Interviewer: The target is an IPT/TIG domain-containing protein from Alicyclobacillus: MWMLGASLIGHSISGQHVTTPAQSHSGIRATVISSEPSSEIQITLSGTIQNGALVLPVVLTQNVGGHTVTIKGSAMLDTGDQMAVTVDGTALEEAGEIPSNSVTIYGFGGSSQVRQYLDISIAPAQLSDAPFVSNITAYGGEEVIDQAVGGSAAQGTPYVACIGLPVLSQGTLVVHGNRWSWTYTPLM

The starting minibinder is: MDETITIRHKGKTLTITKDEDGNDVLTLTDDDGNTLSEKVISKKMELTFKTKLIFMEEDGEAYKAQ

The two are predicted to dock like this:
């Protein structure tokens, strides 16, 4: 687990809580929001659109009984995915030499099942110690990842993860022409 | 993919690109666009994120090896 002595995701409050009454127009108060300037780090990743997809090289890790399982591969950035993270659970299970950290969820009536993979962290491949998700629960399975990426742009690229809107919306995504960029604050 | 990464920290910007040999080119700029430092880091070296932040805090003085 990558730690720099700071709280992980979900343990920090954004520095946007400073409220200052300001001169209003038509009875509306303007609030000045500020954060601690010296503590904010922003990382911007960028690339080109590949076969209709936003593709990010990543390192995906999972804590399994005190051991770290690591895989590298491509992630699709997909604002149309309601799930925060979908992973290739088969790749995780093949990378680990011990049983995976997962559970199986059955639907009502037992007619469908989905595996959840626990303690998933994801970082850009070139900044493996600057994750944008840490210790989250992801859904997995090869057929689940294929559904998440839609099959439309996965030609020749085996995805290890799909990063959905709940993660992407915590940063700033810009798509212009054939280029994309995504800015996030790393989890320390 | 372009392999371009930009880090904003303490009013400075670090841009990381790859040269033709696959080495990292670290370009540190201030908010006026002035280049404070430019270093080529051998692809055989793996600099941690924390070390990159120290490089930015010290205006590029922390990296003199290789």
């Amino acid at each position: 687990m990558w730690m720099l002595g700071a709280s992980l995701i979900g343990h920090s409050i954004s520095g946007q809580h400073v409220t200052t009454p300001a001169q209003s127009h038509s009875g509306i108060r303007a609030t000045v929001i500020s954060s601690e300037p010296s503590s904010e780090i922003q990382i911007t990743l960028s690339g080109t659109i590949q076969n209709g997809a936003l593709v990010l090289p990543v390192v995906l890790t999972q804590n399994v009984g005190g051991h770290t399982v690591t895989i590298k591969g491509s992630a699709m950035l997909d604002t149309g995915d309601q799930m925060a993270v979908t992973v290739d659970g088969t790749a995780l299970e093949e990378a680990g030499e011990i049983p995976s950290n997962s559970v199986t969820i059955y639907g009502f009536g037992g007619s469908s099942q989905v595996r959840q993979y626990l303690d998933i962290s994801i970082a850009p491949a070139q900044l493996s110690d600057a994750p944008f998700v840490s210790n989250i629960t992801a859904y997995g399975g090869e057929e689940v990842i294929d559904q998440a990426v839609g099959g439309s742009a996965a030609q020749g690229t085996p995805y290890v993860a799909c990063i959905g809107l709940p993660v992407l919306s915590q940063g700033t995504l810009v798509v212009h022409g054939n280029r994309w960029s995504w800015t996030y604050t790393p989890l320390m | 993919m372009d392999e371009t990464i930009t880090i904003r920290h303490k009013g400075k910007t670090l841009t990381i690109t790859k040269d033709e040999d696959g080495n990292d080119v670290l370009t540190l700029t201030d908010d006026d666009g002035n280049t404070l430092s430019e270093k080529v880091i051998s692809k055989k070296m793996e600099l941690t994120f924390k070390t990159k932040l120290i490089f930015m805090e010290e205006d590029g003085e922390a990296y003199k090896a290789q």

Designer: Every structure and effect on binding here is a computed, presumably reasonable guess, not a measurement.

Interviewer: The binder's Met1 rests on target Val55. Its Phe49 contacts target Ile43, Asp129, Ala130, Pro186 and Met188, with a backbone hydrogen bond to Asp129. How does predicted affinity change with M1K and F49M?

Designer: It falls. Lys1 has no steady partner, and Met49 keeps the hydrogen bond but stops packing against Asp129 and Pro186. Lost nonpolar contact at either position could be responsible.

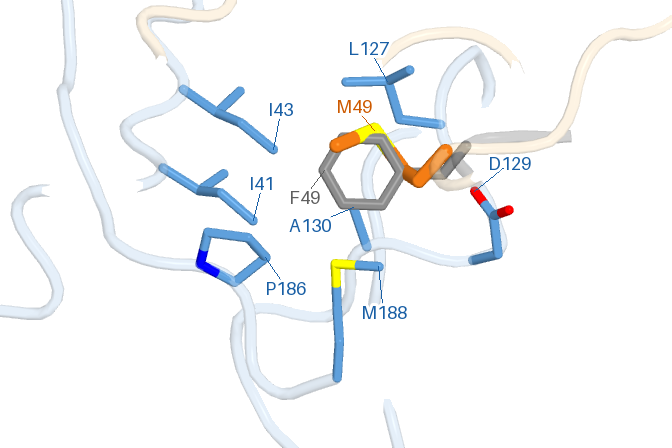
F49M is shown near target Ile43, Asp129 and Met188, with the old side chain gray, the new one orange and target residues blue. The close-ups each come from a single predicted structure, whose polar contacts are dashed; some don't hold up in repeat predictions, and the text doesn't count them.

Interviewer: The binder's Ile7 grazes target Ile41, Gln42, Ile43 and Leu127, and its Lys18 grazes Gln126. Do I7V and K18R help, or are they a liability?

Designer: They're a predicted liability. Val7 settles against Ile43 and Arg18 against Gln126, so the contacts don't readily explain the decline.

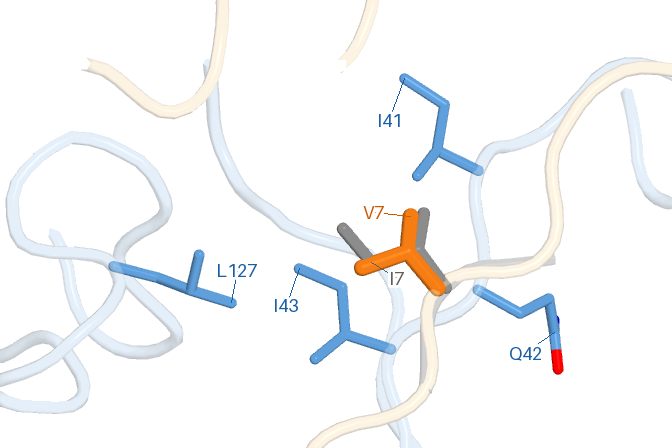
I7V is shown with target Ile41, Gln42, Ile43 and Leu127.

Interviewer: Asp24, in the binder's third strand, has no stable target contact. Is binding impaired by D24N?

Designer: Yes, severely, in the prediction. Asn24 only brushes target Gln126, and the binder shifts position. The negative charge may help maintain the binding arrangement.

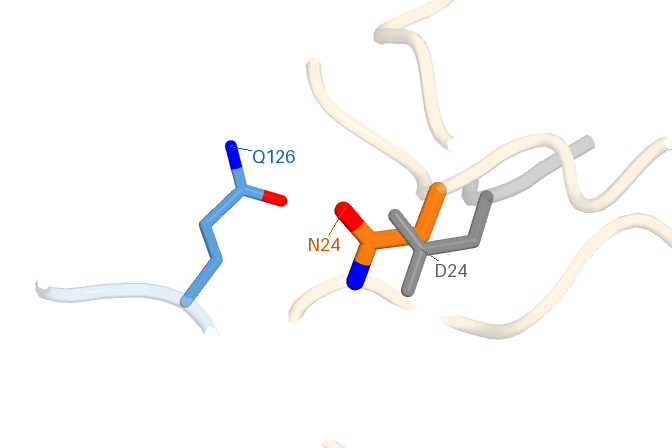
D24N is shown beside target Gln126.

Interviewer: F49I changes the helix residue lying across target Ile43 and Pro186, and D59N a loop residue with no steady contact. How does this variant compare with the parent, the best design so far?

Designer: Its predicted affinity falls far short. The binder moves, and Ile49 retains only target Asp129. Isoleucine, branched near the backbone, may fit poorly here, though D59N could contribute.

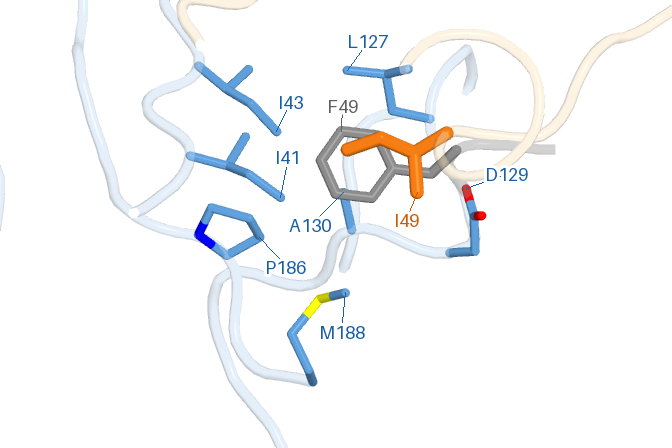
F49I is shown with target Ile43, Asp129, Pro186 and Met188.

Interviewer: The binder's Thr4 makes a backbone hydrogen bond to target Ser46, and its Lys10 skims Ser38. Suppose T4E and K10G were introduced?

Designer: Predicted binding changes little, so the parent stays. Glu4 pairs backbone to backbone with Ser46, and Gly10 grazes target Glu40. Backbone pairing probably tolerates different side chains.

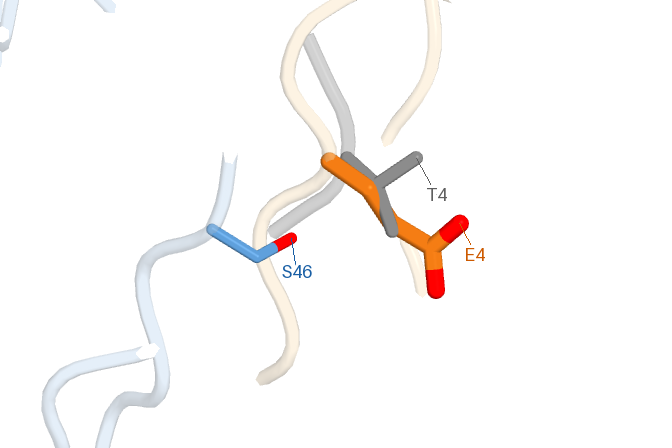
T4E is shown beside target Ser46.

Interviewer: His9, in the binder's first strand, lies against target Ile41, while its loop residue Thr48 brushes Asp129. Are H9Y and T48S expected to enhance or reduce affinity?

Designer: They're expected to enhance it, and both carry forward. Tyr9 and Ser48 keep the same partners, and binder Asp2 gains a backbone hydrogen bond to target Arg179. The larger ring may cover Ile41 better, but neither substitution can be credited alone.

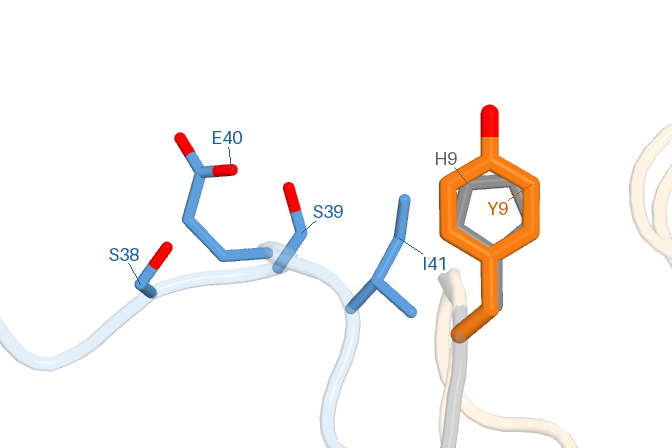
H9Y is shown with target Ser38, Ser39, Glu40 and Ile41.

Interviewer: Y9S removes that ring from target Ile41. What happens to predicted affinity?

Designer: It falls. Ser9 hardly reaches Ile41, suggesting that this hydrophobic side chain needs a substantial partner.

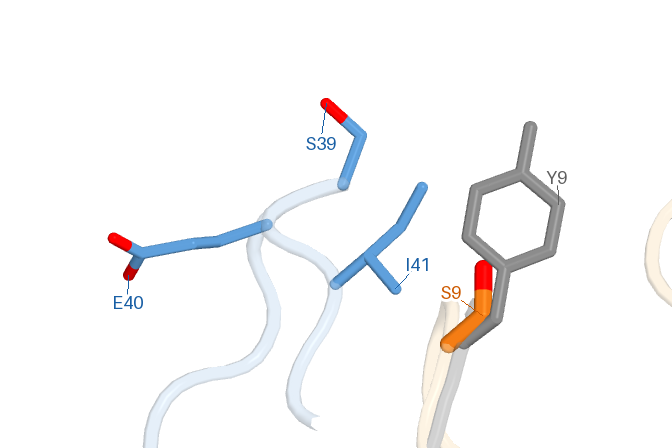
Y9S is shown with target Ser39, Glu40 and Ile41.

Interviewer: Glu3, in the binder's opening loop, rests on target Pro57. Is E3L an improvement or a liability?

Designer: It improves predicted binding and joins the parent. Leu3 contacts target Leu56 and Trp180 as well as Pro57. That nonpolar patch probably suits leucine better than a carboxylate, which is costly to take out of water.

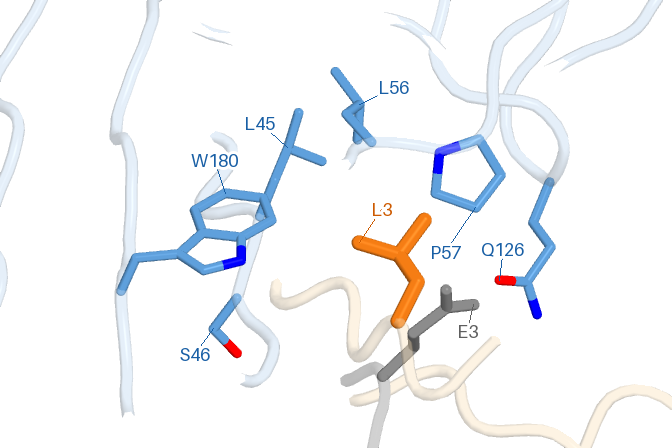
E3L is shown with target Leu56, Pro57 and Trp180.

Interviewer: The binder's Arg8 pairs with the backbone of target Gln42, and its Tyr9 now lies against Ser39 and Ile41. Do R8Y and Y9I impair binding?

Designer: Yes, predicted binding is far weaker. The binder cannot be placed reliably, so there are no new contacts to interpret. Losing the ring at position 9 is one possible cause.

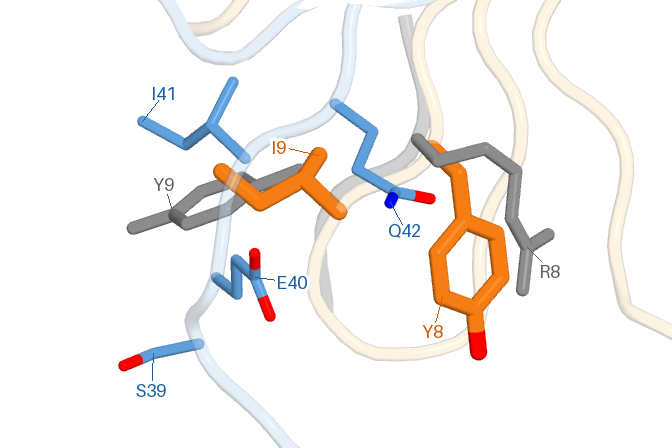
R8Y and Y9I are laid onto the parent's pose, beside target Ser39, Ile41 and Gln42.

Interviewer: In the binder's helix, Phe49 spans target Ile41, Ile43, Asp129, Ala130, Pro186 and Met188, while Lys52 leans on target Leu127. How does a variant with F49L and K52L compare?

Designer: It's predicted to outperform the parent, and replaces it. Leu49 keeps Ile43, Ala130, Pro186, Met188 and the backbone bond to Asp129, while Leu52 only skims Leu127. Binder Lys50 adds another backbone bond to Asp129, though Met1 and Asp2 lose contacts. The helix may seat better through either substitution or both.

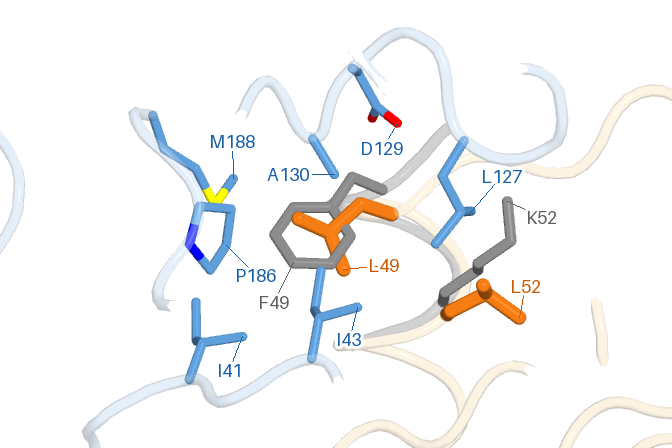
F49L and K52L are shown with target Ile43, Leu127, Asp129 and Met188.

Interviewer: The binder's Leu3 now touches target Leu45, Leu56 and Trp180, and its Lys18 still grazes Gln126. What would L3M with K18R do?

Designer: Very little to predicted binding, so neither is kept. Met3 adds target Ser46 and Pro57, while Arg18 packs against Gln126. Leucine may already cover the patch adequately.

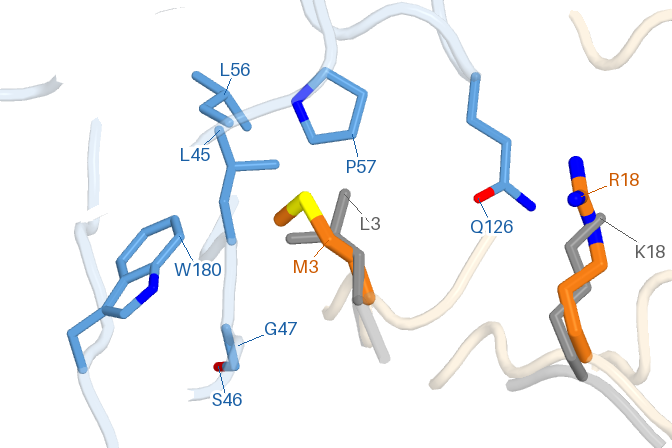
L3M and K18R are shown with target Leu45, Leu56, Gln126 and Trp180.

Interviewer: The binder's Ile7 lightly touches target Ile41 through Ile43 and Leu127, and its Arg8 pairs with Gln42. Should I7M and R8A enhance or reduce affinity?

Designer: They're expected to reduce it. Met7 meets Ile41 and Ala8 keeps the pairing, but binder Leu49 loses Ile43 and binder Lys50 loses its bond to target Asp129. Changing the strand may unsettle the helix.

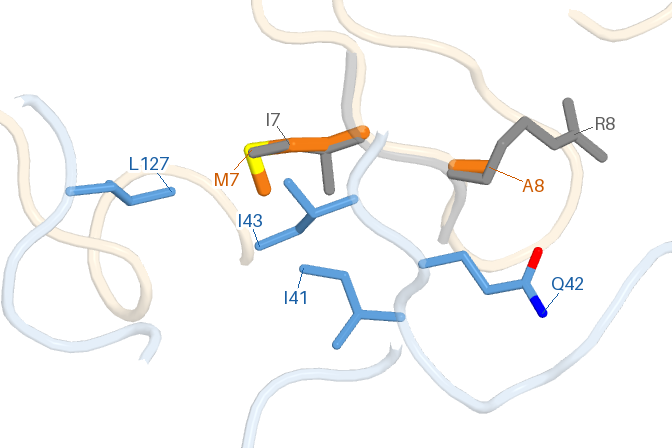
I7M and R8A are shown with target Ile41, Gln42, Ile43 and Leu127.

Interviewer: The binder's Thr4 and Thr6 pair with the backbones of target Ser46 and Thr44. Is binding impaired by T4I and T6I?

Designer: No, it's predicted to be preserved, and the parent stays. Both pairings survive, plausibly because isoleucine, like threonine, is beta-branched and comfortable in a strand.

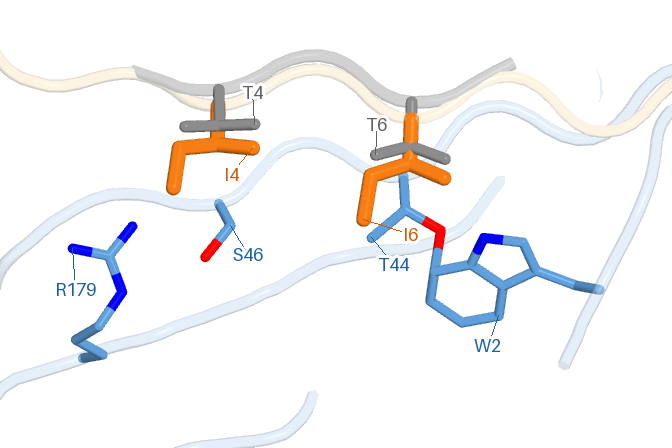
T4I and T6I are shown with target Thr44 and Ser46.

Interviewer: The binder's Leu49 sits against target Ile43, Ala130, Pro186 and Met188. How does L49I compare with the parent?

Designer: It matches closely in predicted affinity and isn't kept. Ile49 contacts target Asp129, Ala130 and Met188 but loses Ile43 and Pro186, and binder Lys50 loses its backbone bond. The contacts don't explain this tolerance. The earlier drop with isoleucine may reflect that different parent, or D59N.

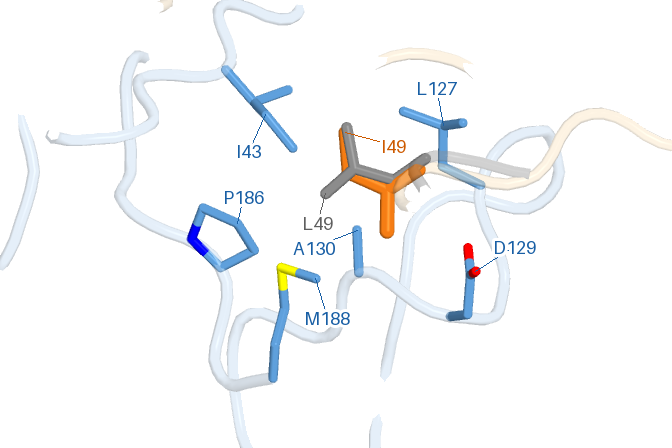
L49I is shown with target Ile43, Asp129, Ala130 and Met188.

Interviewer: The binder's Met1 now lacks a steady partner, and its Arg8 still pairs with target Gln42. Suppose M1S and R8Y were introduced?

Designer: Little change is predicted, and neither carries forward. Ser1 brushes target Gln50, while Tyr8 keeps the pairing and also lies against Gln42. That points toward Y9I as the earlier problem, although the parent differs.

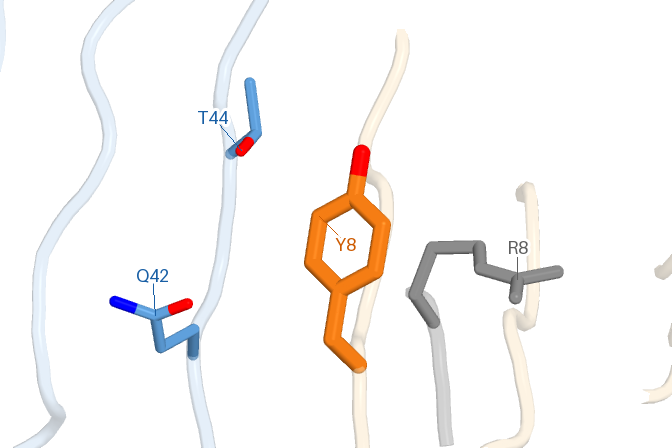
R8Y is shown with target Gln42 and Thr44.

Interviewer: The binder's loop residue Lys10 now pairs with the backbone of target Ser38 and rests on Ser39. Is K10R expected to enhance or reduce affinity?

Designer: It's expected to do neither, so lysine stays. Arg10 makes no lasting contact, suggesting that those loop interactions contribute little.

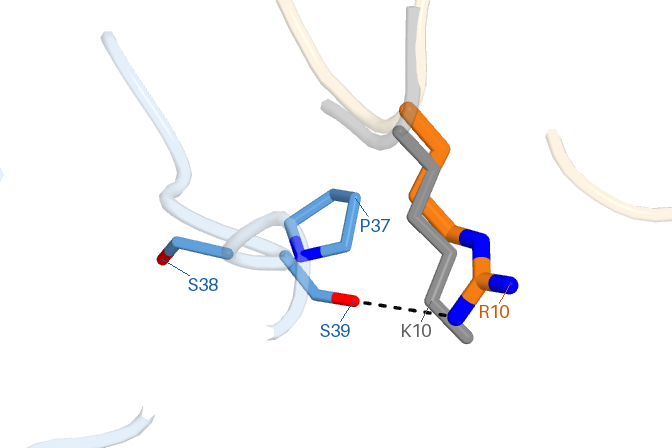
K10R is shown with target Pro37, Ser38 and Ser39.

Interviewer: Which design comes out best overall?

Designer: The one carrying E3L, H9Y, T48S, F49L and K52L. Its interface is confidently modelled, and its predicted binding is far better than the starting design's: MDLTITIRYKGKTLTITKDEDGNDVLTLTDDDGNTLSEKVISKKMELSLKTLLIFMEEDGEAYKAQ

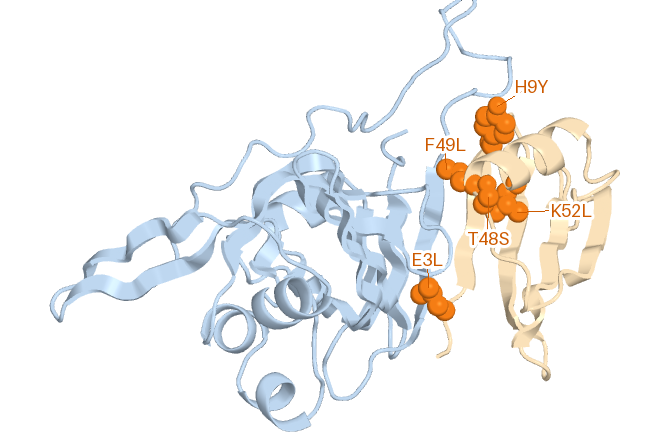
The final complex is shown with the target pale blue, the binder pale orange and side chains that differ from the start as orange spheres.

Interviewer: What does this target want from a binder?

Designer: The predictions favor a strand whose positions 4, 6 and 8 pair with the backbones of target Ser46, Thr44 and Gln42, with some freedom in their side chains. Around that pairing they favor hydrophobic cover: leucine or methionine at 3 for target Leu45, Leu56 and Trp180, and tyrosine at 9 for target Ile41. Binder Ile5, never varied, contacts target Leu45, Gln126 and Leu127.

In the helix, they favor leucine at 49 against target Ile43, Ala130, Pro186 and Met188, accompanied by leucine at 52, though the best design tolerates isoleucine at 49. Binder Ser48, Leu49 and Lys50 hydrogen-bond to target Asp129, and binder Leu53 covers target Ile41 and Met188.

They argue against glutamate at 3, serine at 9 and asparagine at 24. Isoleucine at 9 and replacements for Ile7 also look risky, but that evidence comes only from paired substitutions.